The target was the peptide chain release factor N(5)-glutamine methyltransferase from Mycoplasma.

Target sequence: MKYKNEFYTRNKNELIKESKDELARIENGEPLHKVLGYIEMTNLKINVEKDVLIPRYETEELVFLAKKYINKKSDVLDLCTGSGYIALALKKMTNANITASDISNEAIEQTKINAKINNLDIEVVKSDLFENIKKKFDVIVSNPPYIPEDNKLSDSVINHEPHLALFGGKDGNDIYKLIMKDVFKFLNKDGIIIFEISEDNVDYFRKNNFKIIKDINNKNRIALLSRK

Starting minibinder, 89 residues: MDEEKLEKIKEFLKKYAEENGFKNVSVEMEVEEDEDAGTYIFDVRIRYIDEDGEEKEEELEDIEVDEDDKLEFVLAEFKVAFRRKLYEQ

Backbone model:
Amino acid sequence: MKYKNEFYTRNKNELIKESKDELARIENGEPLHKVLGYIEMTNLKINVEKDVLIPRYETEELVFLAKKYINKKSDVLDLCTGSGYIALALKKMTNANITASDISNEAIEQTKINAKINNLDIEVVKSDLFENIKKKFDVIVSNPPYIPEDNKLSDSVINHEPHLALFGGKDGNDIYKLIMKDVFKFLNKDGIIIFEISEDNVDYFRKNNFKIIKDINNKNRIALLSRK
Amino acid sequence: MDEEKLEKIKEFLKKYAEENGFKNVSVEMEVEEDEDAGTYIFDVRIRYIDEDGEEKEEELEDIEVDEDDKLEFVLAEFKVAFRRKLYEQ
């Protein structure tokens, strides 16, 4: 199992000392990074002990793409922030004015914890999408729930990660459509919206004139659209 | 890009592969400058022997790096690309 191998590599001494209990949790299907309580990504330590999605490694590619459109004077929103990973990574790399938002109290609390852990200063706002957002941004980045509800997921994911953070409606596009309904009201002139997407929902973005960008494994991964 | 920075990238990727239990790691890099964009474009080939004793090769194609990026972020970008080839599709 790939996660078991990475776990041993990164936590060798601690794993050996506590491994019976931790291995039992993993063998019962608990995700490795929930067992550890954190994941390390782009030189950040991201605590995931709260009821939030464990950030995925493909989201690191979204961060490096978004960074190219951001400088220290930019106003940036991480919409549906979850653990705060995207916001904190962009803050570290760009020192821009970062806001992270989510509807979930668990996500807001986790993001504030992660900001403290990494010694990074960002604004954290509880908001149902844009309802409590009171300013415009140069860049909006989002990895909203996009998994179609009839997709088969591993028992580890289904049983141990919040369904609100995973599922995006029947075809996986419900949250994207809600964001797009209002997003241009919250973008400055020439501002951009950047989404993480999947092969399951790419057609929606093509029909709506997004630029589609593939990841290192040649999978459709990122959709980008500028406000004119 | 200077040769010292290139060697740091190669050594970082080799160290990362060795930390994952791989042996006989070699890293080859081709670098082209895009002067109009102010970036460097990398193609990287990483050869190693995996934990099962099988010879493997991973290709990281078209890695674009801004010429004024801090080395810390450059290294992170290569690690991200390599990890996606090794563990995620």
């Amino acid at each position: 199992m790939k996660y078991k191998n990475e776990f041993y590599t990164r936590n060798k001494n601690e794993l050996i000392k506590e491994s019976k209990d931790e291995l039992a949790r993993i063998e019962n299907g608990e995700p490795l990074h929930k067992v550890l309580g954190y994941i390390e990504m782009t030189n950040l330590k991201i605590n995931v002990e709260k009821d939030v999605l464990i950030p995925r490694y493909e989201t690191e590619e979204l961060v490096f793409l978004a960074k190219k459109y951001i400088n220290k004077k930019s106003d940036v929103l991480d919409l549906c922030t979850g653990s705060g990973y995207i916001a904190l990574a962009l803050k570290k790399m760009t020192n821009a004015n970062i806001t992270a938002s989510d509807i979930s109290n668990e996500a807001i609390e986790q993001t504030k914890i992660n900001a403290k852990i990494n010694n990074l200063d960002i604004e954290v706002v509880k908001s149902d999408l844009f309802e409590n957002i009171k300013k415009k941004f140069d860049v909006i980045v989002s990895n909203p729930p996009y998994i179609p509800e009839d997709n088969k997921l591993s028992d580890s994911v289904i049983n141990h990660e919040p369904h609100l953070a995973l599922f995006g409606g029947k075809d996986g596009n419900d949250i994207y459509k809600l964001i797009m309904k209002d997003v241009f009201k919250f973008l400055n002139k020439d501002g951009i919206i950047i989404f993480e997407i999947s092969e399951d929902n790419v057609d929606y973005f093509r029909k709506n004139n997004f630029k589609i960008i593939k990841d290192i494994n040649n999978k459709n991964r990122i959709a980008l659209l500028s406000r004119k | 890009m200077d040769e010292e920075k290139l060697e740091k990238i190669k050594e970082f990727l080799k160290k990362y592969a060795e930390e994952n239990g791989f042996k006989n790691v070699s890293v080859e890099m081709e670098v082209e400058e895009d002067e109009d964009a102010g970036t460097y474009i990398f193609d990287v080939r990483i050869r190693y022997i995996d934990e099962d004793g099988e010879e493997k090769e991973e290709e990281l194609e078209d890695i674009e790096v801004d010429e004024d990026d801090k080395l810390e972020f450059v290294l992170a970008e290569f690690k991200v690309a390599f990890r996606r080839k090794l563990y995620e599709q």

All structures and changes in binding described here were predicted by computer, and none was measured in an experiment.

The first design changed D to L at position 66, on the binder's third strand, where the aspartate only grazed the target's K67. This mutation was expected to enhance affinity, and the design replaced the starting sequence as the baseline. The leucine had just as little contact with K67, but the binder shifted, bringing its F73 against the target's K67 and its Y87 against the target's R10. The benefit may have come from that repositioning, since the contacts at position 66 itself did not explain it.

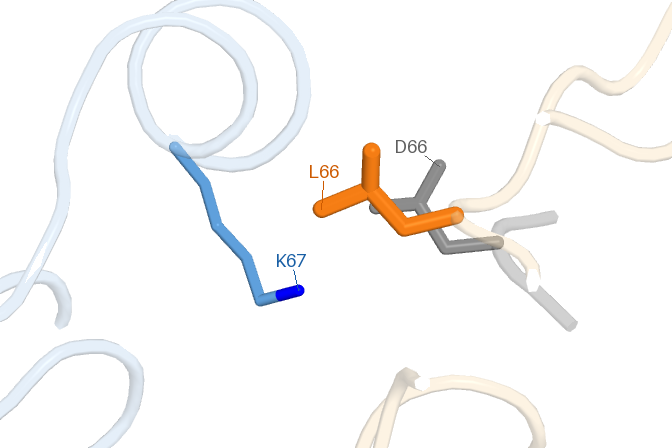
D to L at binder position 66, with the old side chain in gray, the new one in orange and the target's K67 in blue. Each close-up shows one of several predicted models, with close polar atoms joined by dashes; the text follows the consensus of the predictions, so the two can differ.

The next design combined L to I at position 60, R to H at position 83 and K to I at position 85. In the baseline, L60 on the third strand brushed the target's I216. On the binder's second helix, R83 lay against the target's Y57 and formed a salt bridge with its E60, while K85 rested on the target's I216. Together the mutations were expected to reduce affinity greatly, and none was kept. The binder could no longer be placed reliably on the target. Losing the salt bridge was a plausible cause, as histidine is shorter than arginine and mostly uncharged, but the three effects could not be separated.

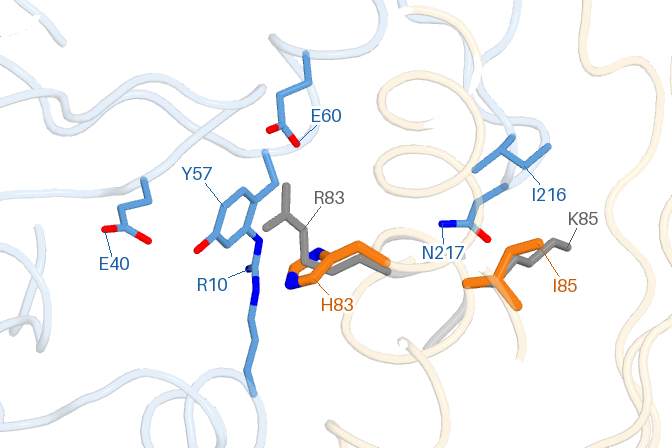
R to H at position 83 and K to I at position 85, shown with target residues including Y57, E60 and I216.

Another design changed E to D at position 19, I to V at position 63 and E to A at position 64. E19, on the binder's first helix, had no consistent contact with the target. On the third strand, I63 lightly touched the target's I216, and E64 made a backbone hydrogen bond with the target's K68. A large reduction in affinity was expected, so the baseline stood. No dependable bound arrangement emerged. All three mutations shortened side chains, which might have disturbed the binder's own packing or its attraction to the target, but no single one could be blamed.

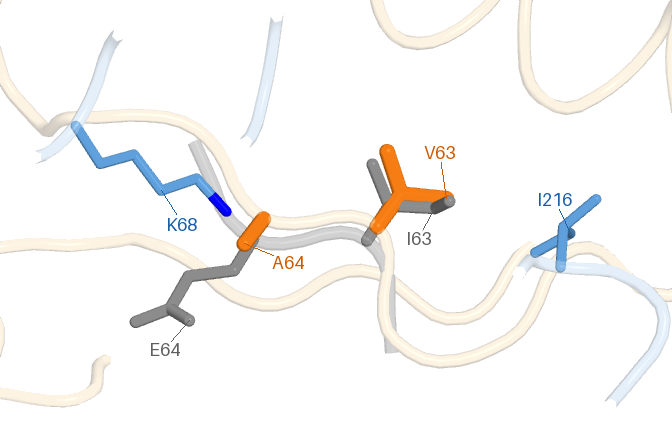
E to A at position 64 and I to V at position 63, with the target's K68 and I216.

F to N at position 73 was then tried alone. This phenylalanine, on the second helix, sat against the target's K67, K92 and M93. The mutation was expected to reduce affinity sharply and was discarded. The modelled complex was too uncertain to show what the asparagine touched. Methionine and the hydrocarbon stems of lysines offer a greasy surface, despite the lysines' charged tips, and a small polar amide probably could not cover it as an aromatic ring did.

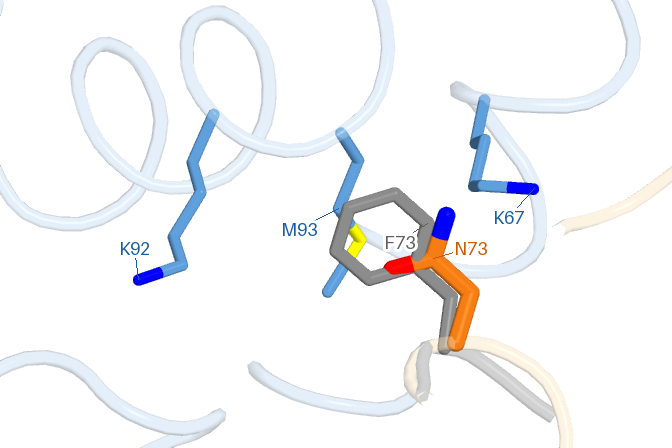
F to N at position 73, with the target's K67, K92 and M93.

Farther along the same helix came Y to W at position 87, where the tyrosine leaned on the target's R10. This design was expected to reduce affinity, and the tyrosine stayed. The tryptophan lay against the target's K4 and E6 instead, while the binder's R84 and K85 both lost their packing against the target's I216. Accommodating the larger ring seemed to have cost the helix more useful contacts nearby.

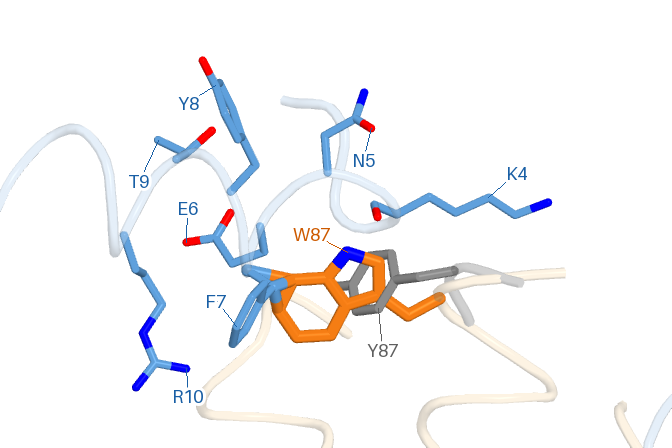
Y to W at position 87, with the target's stretch from K4 to R10.

The following design changed A to L at position 81, on the second helix, where the alanine scarcely reached the target's I216. Enhanced affinity was expected, and L81 joined L66 in the baseline. The new leucine packed against the target's E61 and I216, and the binder's L60 also settled onto I216. Elsewhere, the binder's F73 came away from the target's K92, and its Y87 from the target's R10. A larger nonpolar side chain likely filled space beside I216 that alanine had left open, outweighing those losses.

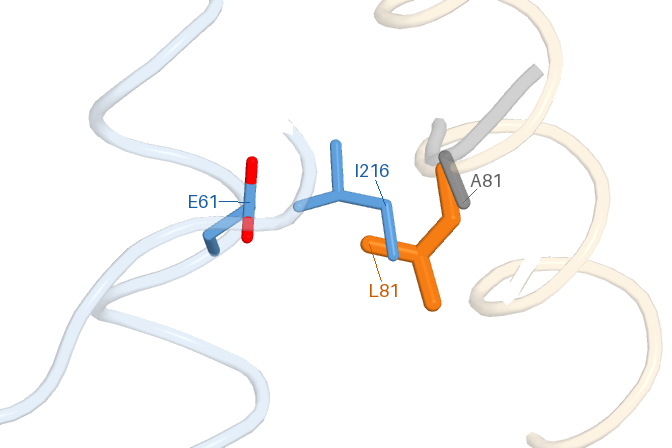
A to L at position 81, with the target's E61 and I216.

R to M at position 83 replaced the arginine that lay against the target's Y57 and paired with its E60. The change was expected to reduce affinity by a wide margin and was not carried forward. It left no trustworthy placement for the binder. Methionine is long and flexible but cannot form a salt bridge, so the result suggested that the positive charge mattered here. That reading also fitted the earlier design containing histidine at this position.

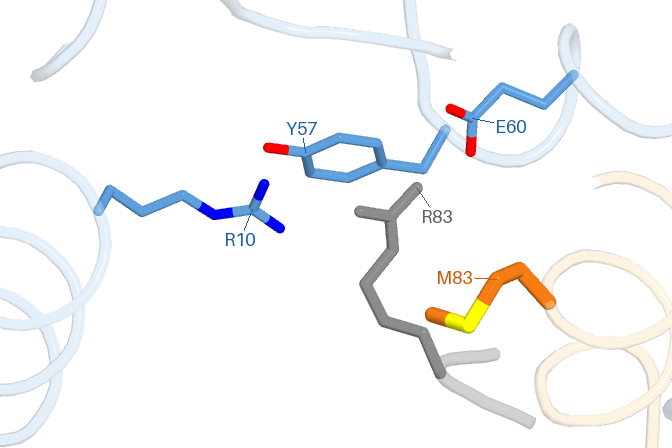
R to M at position 83, with the target's R10, Y57 and E60.

Next came L to Q at position 66, whose leucine by now rested against the target's K68. The mutation was expected to reduce affinity, leaving the baseline as it was. Glutamine only skimmed the target's K67 and K68. The binder's E64 lost its backbone hydrogen bond with K68 and its F73 left K67, although its R84 gained contact with the target's Y57. With leucine favored over both aspartate and glutamine, a nonpolar side chain appeared to seat this strand better beside the lysine stems.

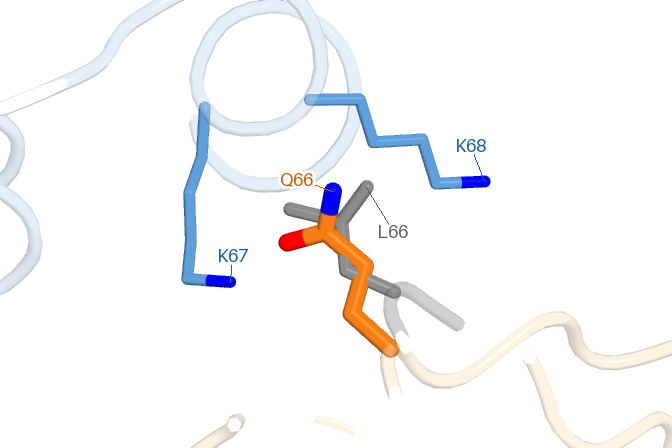
L to Q at position 66, with the target's K67 and K68.

E to K at position 77 reversed the charge of a second-helix residue that lay against the target's F64. Affinity was expected to be greatly reduced, and the glutamate was retained. The prediction gave no clear binding arrangement. A lysine might have been unwelcome near a target helix that already carried K67 and K68, though the contact with F64 did not itself explain so large an effect.

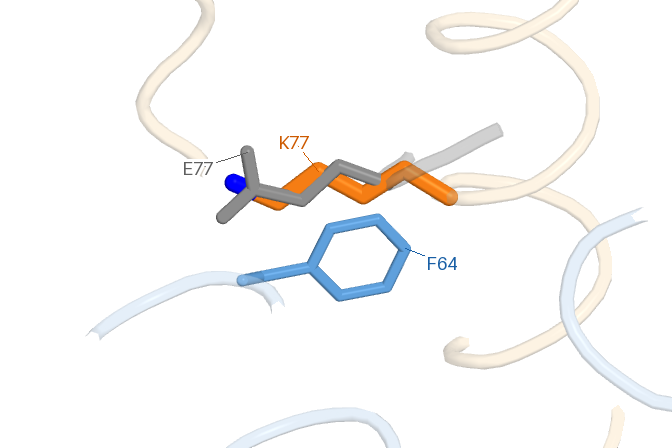
E to K at position 77, with the target's F64.

In the loop after the second helix, E to H at position 88 replaced a glutamate that made only glancing contact with the target's N217. Affinity was expected to stay about the same, and the baseline kept E88. The histidine touched N217 just as lightly, which suggested that neither side chain contributed much at this edge of the interface.

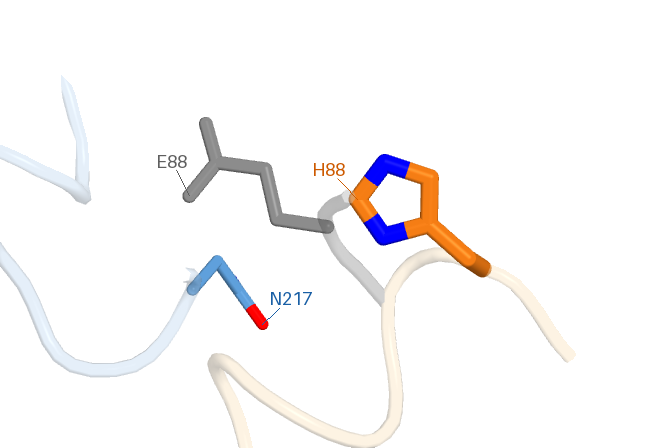
E to H at position 88, with the target's N217.

A further design changed E to I at position 77, the glutamate resting on the target's F64. It was expected to reduce affinity severely and was set aside. The binder's position on the target became uncertain. A nonpolar residue might seem a natural partner for phenylalanine, but isoleucine, like lysine, removed the negative charge. Its branching close to the backbone may also have fitted poorly in this helix.

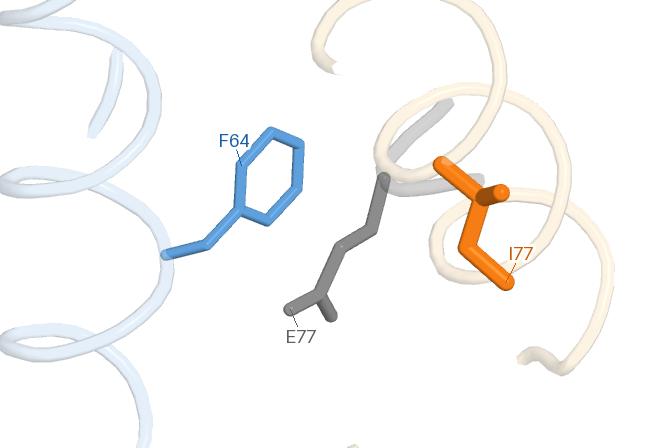
E to I at position 77, with the target's F64.

One residue away, A to L at position 76 replaced an alanine at the fringe of the target's N43 and F64. This mutation was expected to enhance affinity, and the baseline now carried L66, L76 and L81. The leucine nestled against the target's T42, N43 and F64, and the binder's E88 gained contact with the target's Y57. As at position 81, extending a small side chain toward a nearby surface probably turned a marginal contact into useful packing.

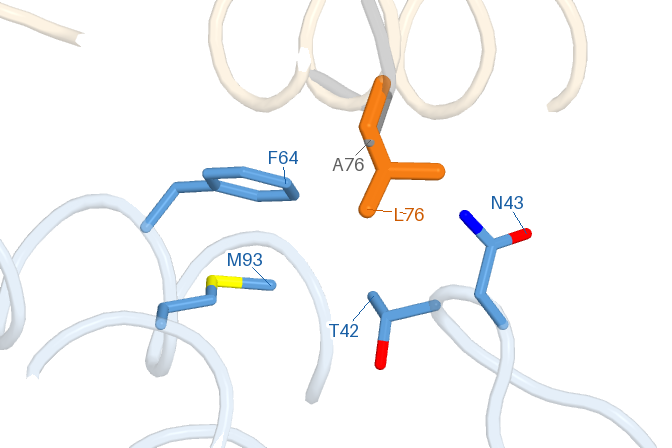
A to L at position 76, with the target's T42, N43, F64 and M93.

The next design brought together Y to R at position 16, L to I at position 66 and R to Y at position 84. The binder's Y16 formed a hydrogen bond with the target's E6, and its L66 lay against the target's K68. Its R84 packed against the target's Y57, E58 and I216 and made salt bridges with E61 and D215, while sitting near the target's like-charged R221. The combination was expected to reduce affinity greatly and was dropped. The binder shifted, leaving R16 without a consistent partner and Y84 only brushing the target, although I66 still met K68. The binder's Y87 also parted from the target's K4 and N5, and its E88 from Y57. Losing the interactions of R84 was a plausible contributor, but this design did not isolate it.

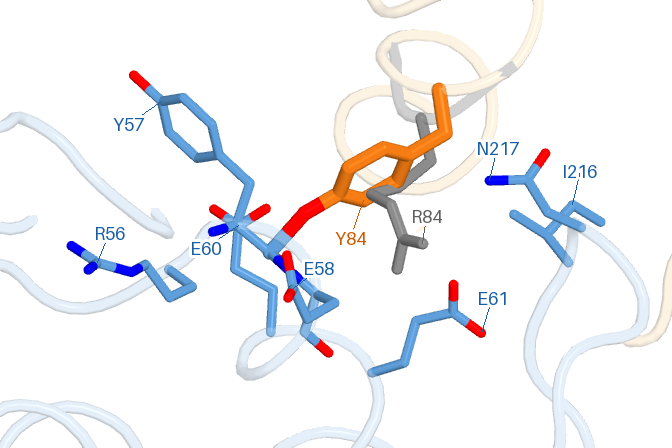
R to Y at position 84, with target residues including Y57, E58, E61, I216 and N217.

Another combination changed L to M at position 81, R to H at position 84 and E to Q at position 88. L81 lay against the target's E61 and I216, and R84 had the packing, salt bridges and like-charged neighbor just described. E88 rested on the target's Y57 and made a backbone hydrogen bond with its N217, but sat close to its negatively charged E58. This design was expected to enhance affinity, and all three mutations entered the baseline.

The binder moved, with M81 keeping the leucine's partners. H84 formed hydrogen bonds with the target's E60 and E61 and the backbone of Y57, packed against E58, E60 and E61, and made a backbone hydrogen bond with N217. Q88 kept the contacts with Y57 and N217 and added a hydrogen bond to the target's N13. Meanwhile the binder's K85 left the target's I216, and its Y87 left K4 and N5. Trading two like-charge encounters for hydrogen bonds may have more than repaid the lost salt bridges, though the credit belonged to the mutations as a group.

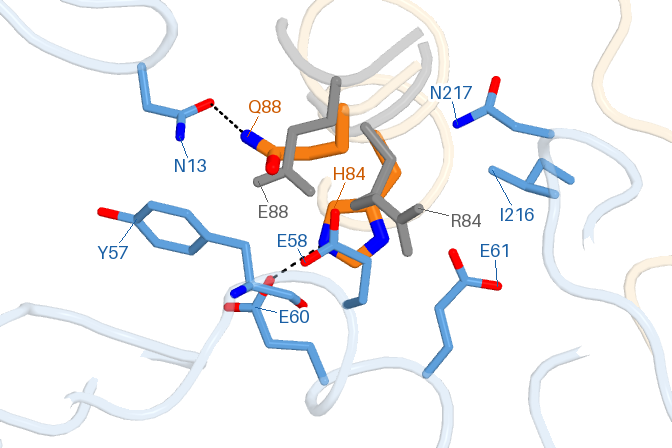
R to H at position 84 and E to Q at position 88, with target residues including N13, Y57, E58, E60, E61 and N217.

Q to H at position 88 then replaced the glutamine that engaged the target's N13, Y57 and N217. No appreciable change in affinity was expected, and Q88 remained. The histidine merely grazed N217. As the binder shifted, its H84 lost packing against the target's E58, and its D52 gained a salt bridge with the target's K2. Either that gain offset the losses, or the glutamine's contacts were worth less than they appeared.

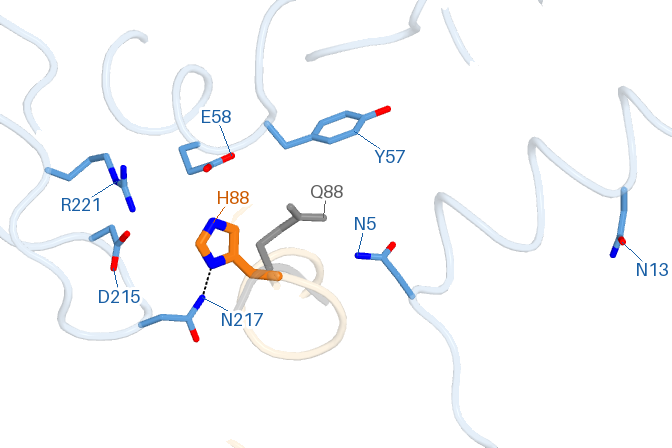
Q to H at position 88, with target residues including N13, Y57, E58 and N217.

E to L at position 77 again replaced the glutamate lying against the target's F64. The expectation was a steep reduction in affinity, and the baseline was unchanged. No reliable complex was predicted. Leucine suits helices well, so poor helix formation could not explain all the results here. Lysine, isoleucine and leucine all lacked glutamate's carboxylate, pointing to a role for its negative charge that the visible contacts did not reveal.

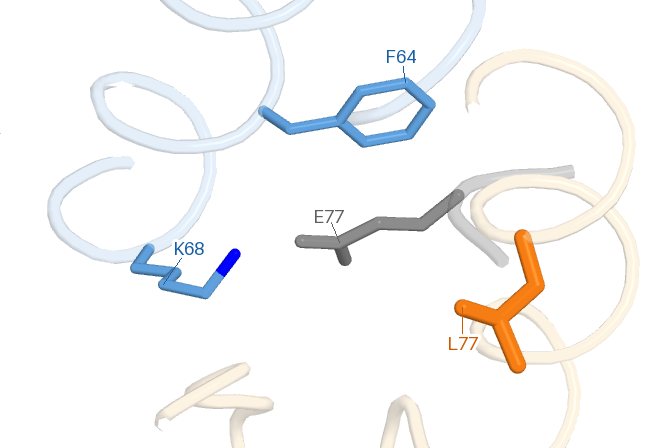
E to L at position 77, with the target's F64 and K68.

The best design overall carried D to L at position 66, A to L at position 76, A to M at position 81, R to H at position 84 and E to Q at position 88. Together these were expected to enhance affinity greatly over the starting design, and the interface was predicted with confidence.

Final sequence: MDEEKLEKIKEFLKKYAEENGFKNVSVEMEVEEDEDAGTYIFDVRIRYIDEDGEEKEEELEDIEVLEDDKLEFVLLEFKVMFRHKLYQQ

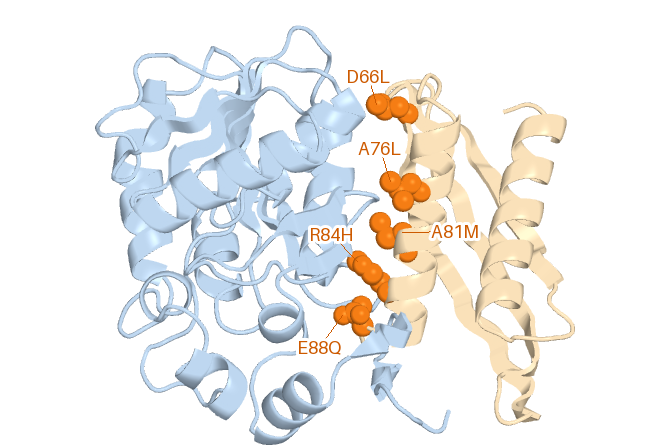
The whole final complex, with the target in pale blue, the binder in pale orange and the side chains that differ from the start as orange spheres.

The predictions favored a binder whose second helix carried most of the interface, supported by its third strand. Nonpolar side chains suited much of that surface: F73 against the target's K67 and M93, L76 against its T42, N43 and F64, and L66 against its K68. Leucine or methionine at position 81 joined the binder's L60 on the target's I216. The binder's V80 also met the target's E60 and F64, but was never varied.

Around the target's acidic E58, E60 and E61, the predictions favored polar partners, with R83 supplying a salt bridge and H84, tested only alongside M81 and Q88, supplying hydrogen bonds. They also favored keeping glutamate at binder position 77, whereas position 88 was tolerant. The changes to avoid were a small polar residue at 73, aspartate or glutamine at 66, loss of the positive charge at 83, tryptophan at 87, and a positive or nonpolar replacement at 77.